Nanobody variants against a winged helix-turn-helix regulator

A tryptophan, with its broad double ring, sits on a helix of our target, a winged helix-turn-helix transcriptional regulator from Actinomycetes. The binder is a 120-residue nanobody. Every structure and every effect on binding here comes from computation, with no experiment behind it.

The target sequence: MALPRTYESQNCSIARSLEVVGDRWTLLVIRSAFEGVRRFDDFQDVLGVARNVLTDRLNRLCDEGIMRRVPYQVRPERHEYRLTRKGVELWPAMMTLLMWGDRHYAPEGAPGDRRPSGL

The starting nanobody: QVQLVESGGGLVQAGGSLRLSCAASGSISNAIIVGWYRQAPGKQREVVATSFISGLTNYADSVKGRFTISRDNDKNTVDLQMNNLKPEDTADYYCRAYILTEGGYVDNYWGQGTQVTVSS

Computed backbone of the complex, before any changes:
């Protein structure tokens, strides 16, 4: 019998949350959205992630109601990705993770190694 | 469109106190997150304190126990009480708000800033 590939057996809200945001790159997509990144190509530029991976992450975040597509152009039709209220409610977790990372893993003295503004 | 205007900055000696206030031109009752950020000369802007619509607050480690954020939806203000100030608190201080739009997404707004200088 193959082991499950999900956290269904964990019966834990952290595990349920990880089913949504626990994939690689997902939290960095959300971080970038908090910083004001809205368009697909800008996410790709900031993150350096493969197009198919970024597509999957943005689709998932929209399906979960964390982000939504908002049109900004009609011909051709083009959309931005904007955070919803559900998405913005992730801020405390994101901020705590950032601060924990800064305390334990941030390099000292390097120019431009400070935490990003906008979160 | 909401405008945010900070006030209360100035020069203060180390150990002193200041109260910053951020006045909003529109209602902040739909502001999911309001917060104070600061930027010291030559440094990147950093978060100082945030207040969620639920009442939850968060503070940078460097200011915990010294700074208190509060919001007053009736006055449309977000305040930052700063006690036991240190020279390293010297910075431009900015108000920020994430406000829910009619379209079901969140926009963010920045104030223009107020200068705080803490002398030793």
């Amino acid at each position: 019998m193959a082991l499950p590939r999900t956290y269904e057996s964990q019966n834990c809200s952290i595990a349920r949350s990880l089913e949504v945001v626990g994939d690689r790159w997902t939290l960095l997509v959300i971080r970038s959205a908090f910083e004001g990144v809205r368009r697909f190509d800008d996410f790709q530029d900031v993150l350096g992630v493969a197009r198919n991976v970024l597509t999957d992450r943005l689709n998932r975040l929209c399906d979960e109601g964390i982000m939504r597509r908002v049109p900004y152009q009609v011909r051709p039709e083009r959309h931005e990705y904007r955070l919803t209220r559900k998405g913005v409610e992730l801020w405390p977790a994101m901020m705590t993770l950032l601060m924990w990372g800064d305390r334990h893993y941030a390099p000292e003295g390097a120019p431009g190694d400070r935490r990003p503004s906008g979160l | 469109q909401v405008q945010l205007v900070e006030s209360g900055g100035g020069l203060v000696q180390a150990g002193g106190s200041l109260r910053l206030s951020c006045a909003a031109s529109g209602s902040i009752s739909n502001a999911i997150i309001v917060g104070w950020y600061r930027q010291a000369p030559g440094k990147q802007r950093e978060v100082v304190a945030t207040s969620f619509i639920s009442g939850l607050t968060n503070y940078a480690d460097s200011v915990k126990g010294r700074f208190t954020i509060s919001r007053d939806n009736d006055k449309n203000t977000v305040d930052l009480q700063m006690n036991n100030l240190k020279p390293e608190d010297t910075a431009d201080y900015y108000c920020r708000a994430y406000i829910l739009t009619e379209g079901g997404y969140v926009d963010n707004y920045w104030g223009q800033g107020t200068q705080v200088t803490v002398s030793s």

Numbering runs sequentially along each chain, rather than by an antibody scheme. The tryptophan is the target's W91, flanked by V88 and P92, and the binder's CDR1 and CDR2 loops cover this patch. CDR3 lies against the target's strand residues R68, V70, R82 and L83. Each variant is compared with the template, the best design so far, which stays in place unless beaten.

Do Y98M and G103E, both in CDR3, make the association less stable? No, predicted stability is about the same. Methionine still touches the target's F34 but lacks the hydroxyl to hydrogen-bond with its backbone. Binder position 103 holds the target's R68 through its own backbone, which glutamate does too.

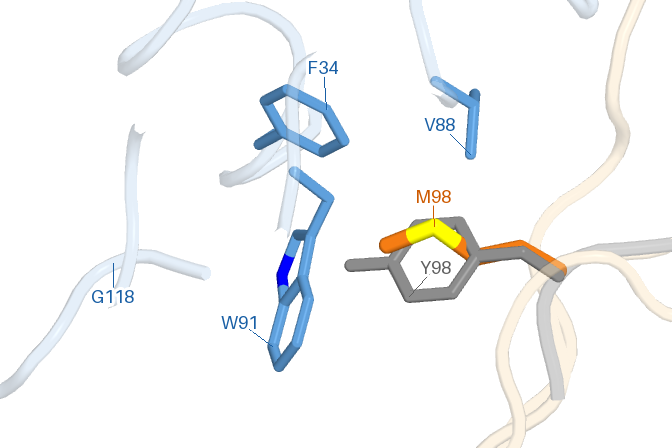
Y98M near the target's F34, V88 and W91, with the old side chain grey, the new one orange and target residues blue. Only one of the repeated predictions is pictured each time, with dashes for its possible hydrogen bonds; the discussion ignores those that don't recur across predictions.

Are I32W, G103I and G104Q favourable or unfavourable for binding? Neither; the prediction looks neutral. In CDR1, tryptophan keeps isoleucine's contacts with the target's R85 and V88 and reaches E89, with no net benefit. I103 keeps the backbone bond, and Q104 only grazes the target.

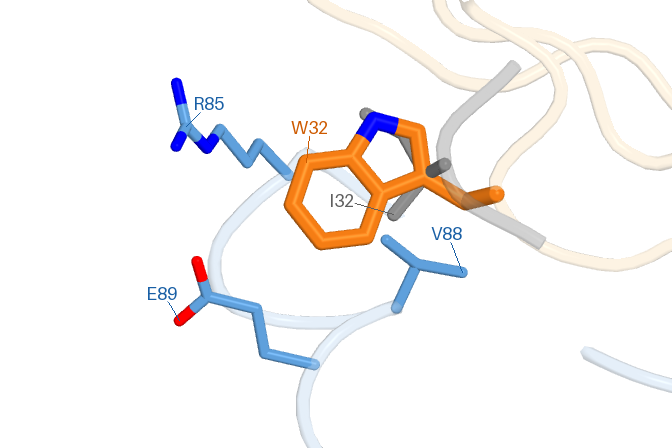
I32W beside the target's R85, V88 and E89.

Should we expect T50D, F52L and R96T to leave binding intact, or change it? Change it, for the worse, and the model finds no reliable pose. The binder's T50 and F52 in CDR2 both rested on the target's W91, while R96 in CDR3 made little contact. A negative charge against that ring could be costly, though we cannot separate the changes.

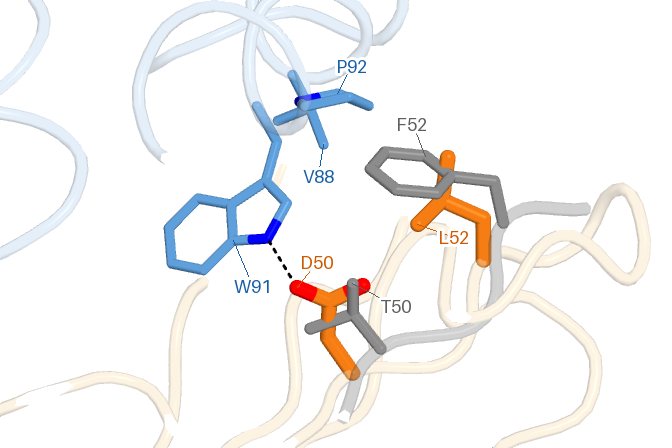
F52L and T50D with the target's V88, W91 and P92.

Do Y59F, G103P and V106M weaken the association? Yes, it is predicted to be far less stable, with no dependable pose. The binder's Y59 had no steady contact, but V106 paired backbones with the target's L83 and nestled against T84 and V88. Proline's rigidity or methionine's length may disturb this stretch of CDR3.

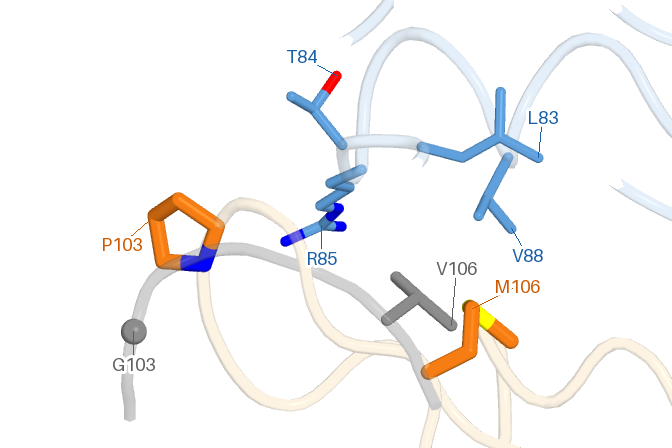
V106M and G103P with the target's L83, T84, R85 and V88.

Would I32V, T50D and Y105R help or hinder binding? They hinder it greatly in the prediction, and the pose is uncertain. Besides trimming residue 32 and again putting aspartate by the target's W91, they replace a CDR3 tyrosine that lay on the target's R68, V70 and R82. An arginine between two arginines plausibly meets repulsion.

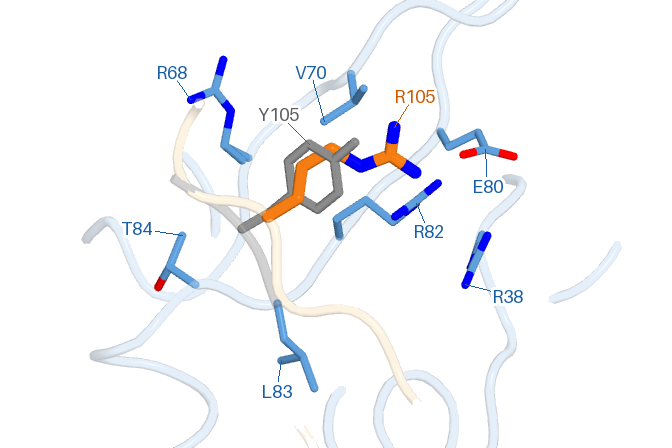
Y105R, laid onto the earlier design's pose, among the target's R68, V70 and R82.

Should L56I and N58I, in CDR2, leave binding as it is? No, predicted binding improves, and this variant becomes the template. Residue 56 loses its steady hold on the target's P92, but I58 takes up that contact, where asparagine only brushed M95 and M99. A nonpolar side chain probably suits this greasy helix face better than an amide.

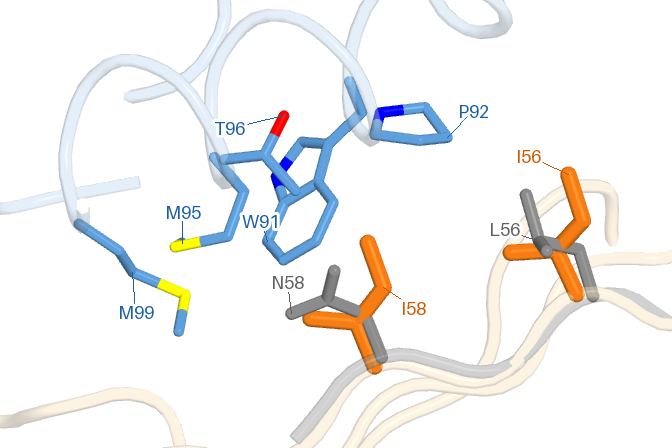
N58I and L56I near the target's W91, P92, M95 and M99.

Do I33V, I58L and G103R destabilise the complex? No, computed stability hardly moves. The shorter V33 in CDR1 keeps the target's W91 but lets go of V88, and L58 trades P92 for M95 and T96. The backbone bond from position 103 survives another side chain.

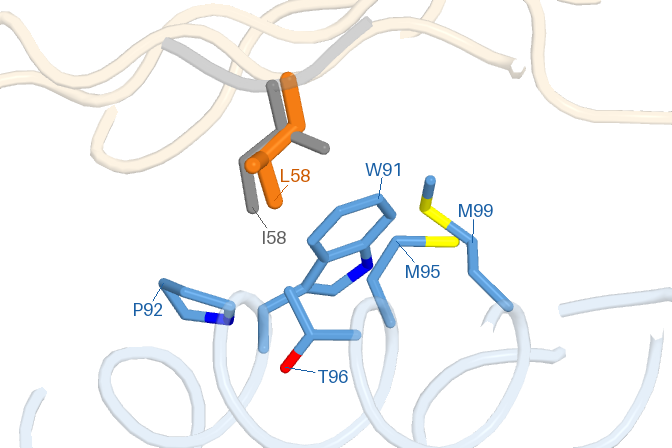
I58L with the target's P92, M95 and T96.

Are I32V, I33L and Y59M favourable or unfavourable? Favourable, by prediction, and all three enter the template. V32 keeps the target's R85 and V88, L33 keeps W91 but not V88, and M59 skims M99 as tyrosine did. The binder's V106 gains a backbone hydrogen bond to the target's R82 while leaving T84. The changed residues' own contacts do not explain the gain.

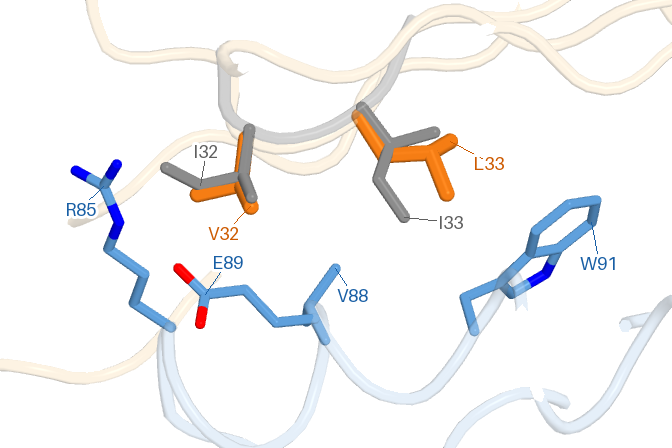
I32V and I33L against the target's R85, V88 and W91.

Should we expect F52Y and G103E to preserve binding or alter it? Alter it, for the worse, says the model. Tyrosine leaves the target's W91 and P92 for V88 and E89, and the binder's framework V47 also loses W91. Since E103 keeps its backbone bond and was tolerated earlier, the added hydroxyl is the likelier cause.

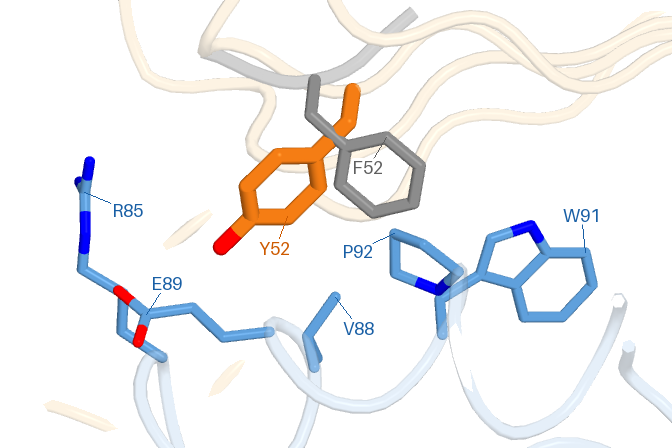
F52Y with the target's V88, E89, W91 and P92.

Do V32F, R96F and V106Y make the association less stable? Yes, much less stable in the model. In this template the binder's R96 hydrogen-bonds to the backbones of the target's F34 and G118; phenylalanine cannot, and rests on W91 instead. F32 reaches the target's E89, Y106 keeps L83's backbone but loses the R82 bond, and the binder's Y37 releases L119. Three new rings may be too much bulk.

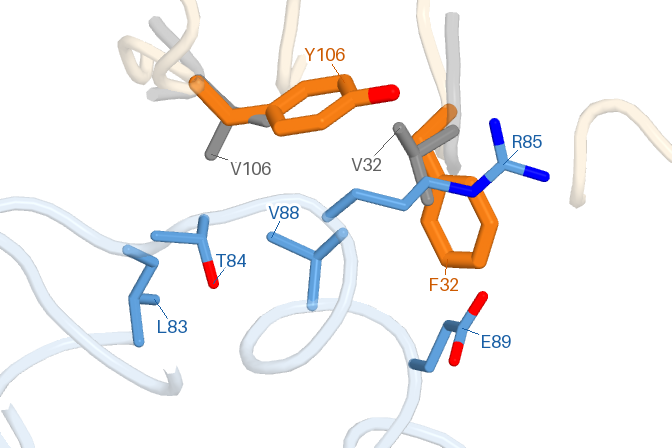
V106Y and V32F with the target's L83, R85, V88 and E89.

Are V32W and Y98M good or bad for binding? Very bad, as predicted. W32 again reaches the target's E89, while M98 loses the bond to F34's backbone and the contact with V88. The binder's V106 also loses its R82 bond. Each new residue appeared in a neutral variant before, so tolerance seems to depend on the surrounding sequence.

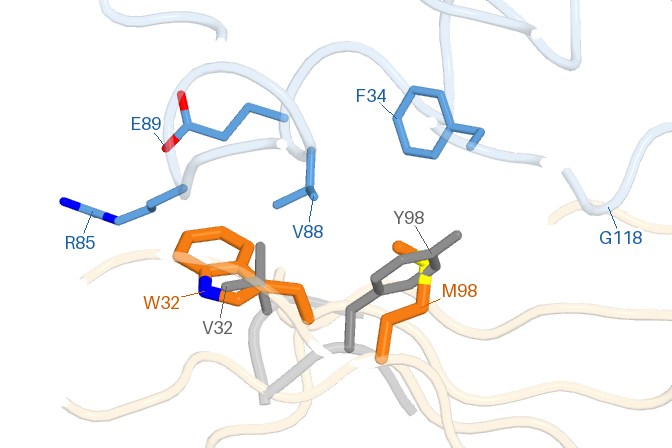
V32W and Y98M with the target's F34, R85, V88 and E89.

Will L33F and Y105E leave binding intact? No, it is expected to weaken, and the pose shifts. F33 still meets the target's W91, but the binder's V47 and T50 lose it. E105 gives up tyrosine's hold on the target's V70 and scarcely reaches R82, so opposite charge alone seems a poor substitute for the ring.

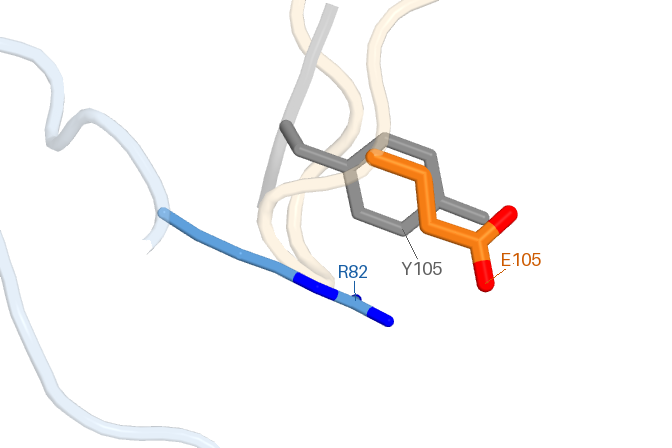
Y105E near the target's R82, with the old binder laid onto the new pose.

Do F52K and I58F loosen the association? Yes, severely, according to the prediction. Both positions covered the target's W91 and P92. In a shifted pose, K52 forms a salt bridge with the target's D102 and F58 meets P111. Lysine may be drawn off the nonpolar patch towards a partner for its charge.

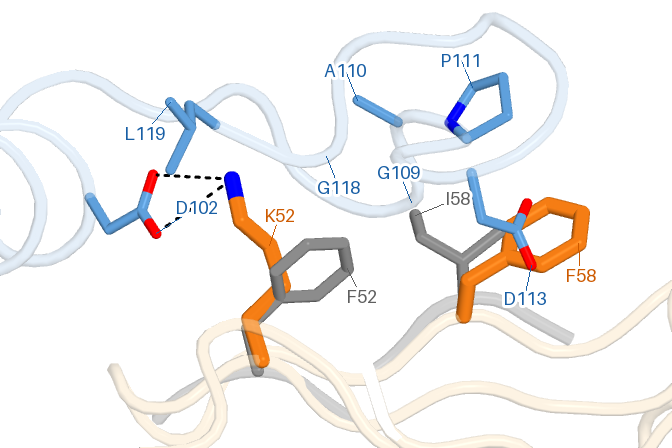
I58F and F52K near the target's D102 and P111, with the old binder laid onto the new pose.

Are I58F, R96V and V106E favourable or unfavourable? Strongly unfavourable in the model. This time F58 stays on the target's W91 and P92 and adds M95. But V96 loses arginine's backbone partners, and E106 loses the R82 bond and sets a charge beside the target's nonpolar V88. Either could explain the drop.

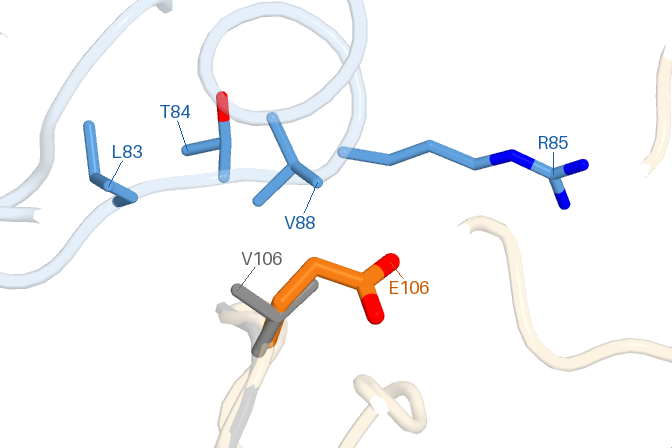
V106E with the target's L83, T84, R85 and V88.

Should we expect T50R, F52E and Y105L to change binding? Yes, the prediction is far worse. R50 keeps the target's W91 and adds a bond to L119's backbone, but E52 retains only P92, and L105 exchanges R82 for R68. Two charges on the nonpolar helix face may cost more than a hydrogen bond returns.

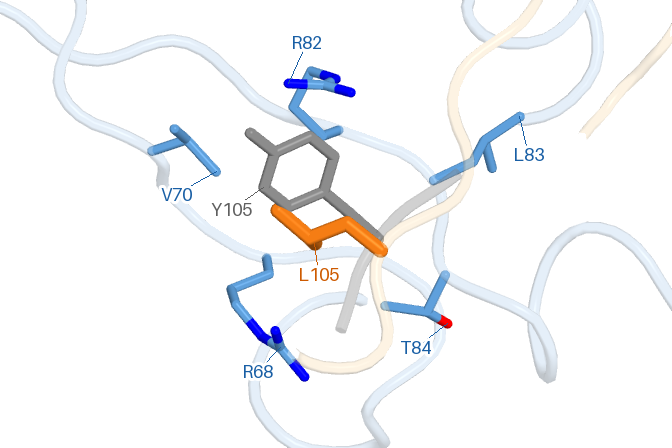
Y105L with the target's R68, V70 and R82.

Do G104P and Y105L reduce stability? Yes, the modelled association is less stable. P104 gains contacts with the target's R68 and T84 and a backbone bond with R85. However, the binder's G103 loses its bond to R68, and L105 again misses R82. New contacts evidently need not make up for old ones.

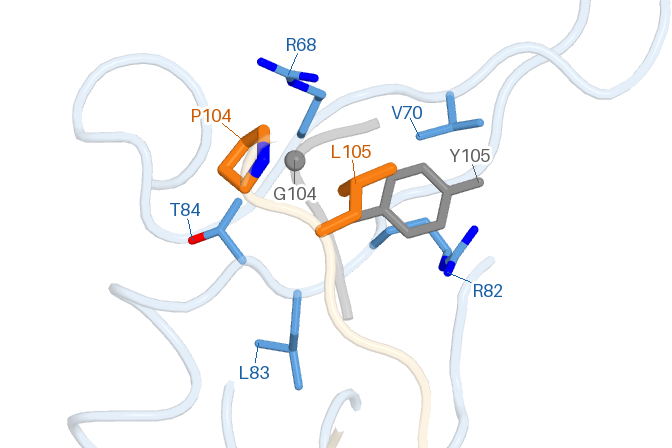
Y105L and G104P with the target's R68, V70, R82 and T84.

Do L33R, Y105F and V106M work for or against binding? Heavily against, in a prediction that yields no trustworthy pose. A charge replaces the leucine on the target's W91, residue 105 loses its hydroxyl, and a longer chain replaces the valine by L83 and V88. We cannot tell which matters most.

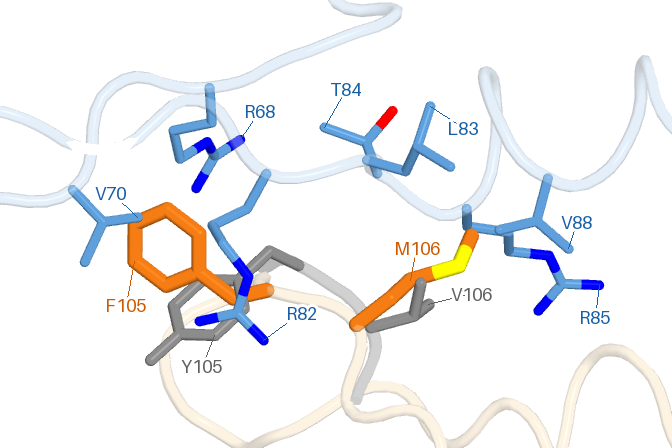
V106M and Y105F, laid onto the earlier design's pose, near the target's V70, R82, L83 and V88.

Should F52T, G103R and N108D leave binding unchanged? No, predicted binding improves, and all three join the template. D108 in CDR3 forms a salt bridge with the target's R38, where asparagine had no steady partner. The small T52 keeps P92 but leaves W91, which now hydrogen-bonds with the binder's T50. The binder's R103 keeps the backbone bond to R68. The salt bridge is an attractive explanation, but no variant isolates it.

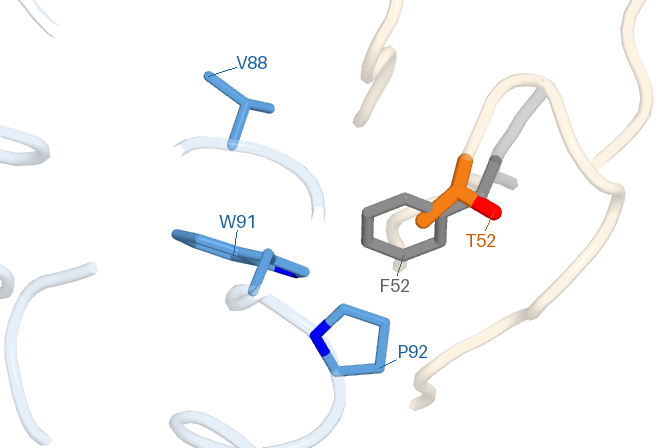
F52T with the target's V88, W91 and P92.

Do R103K and Y105R make the association less stable? Yes, far less stable by prediction, with no settled pose. Binder position 103 has accepted varied side chains, so suspicion falls on replacing the tyrosine with a positive charge between the target's R68 and R82.

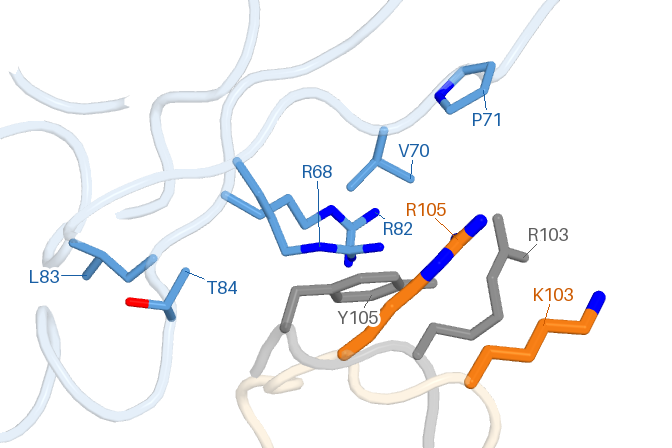
Y105R and R103K near the target's R68, V70 and R82.

The best design carries I32V, I33L, F52T, L56I, N58I, Y59M, G103R and N108D. It is predicted to bind far better than the start, with a confidently modelled interface.

Its sequence: QVQLVESGGGLVQAGGSLRLSCAASGSISNAVLVGWYRQAPGKQREVVATSTISGITIMADSVKGRFTISRDNDKNTVDLQMNNLKPEDTADYYCRAYILTERGYVDDYWGQGTQVTVSS

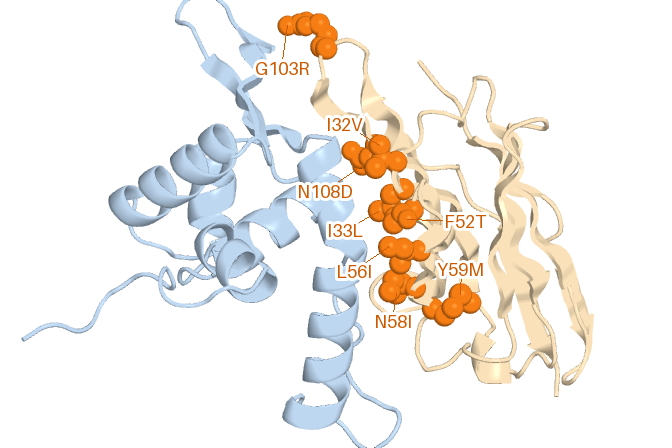
The final complex, target pale blue and binder pale orange, with side chains that differ from the start as orange spheres.

So what does this target want? On its helix face, from V88 through W91 and P92 to M95, the predictions favour modest, uncharged side chains: aliphatic ones at binder positions 32, 33, 47, 56 and 58, and threonine at 50 and 52. Every variant with a charge at 33, 50 or 52 fares worse, and extra aromatic bulk brings no gain.

In CDR3, they favour keeping Y105 across the target's R68, V70 and R82, V106 paired with L83's backbone, and R96 and Y98 bonded to F34's backbone. Every variant replacing 96, 105 or 106 loses ground, though always alongside other changes. Binder position 103 works through its backbone and is permissive, but proline there or at 104 is best avoided. Finally, the predictions favour acidic residues facing the target's arginines at specific places: the binder's D61 with the target's R103, D107 with R82, and D108 with R38.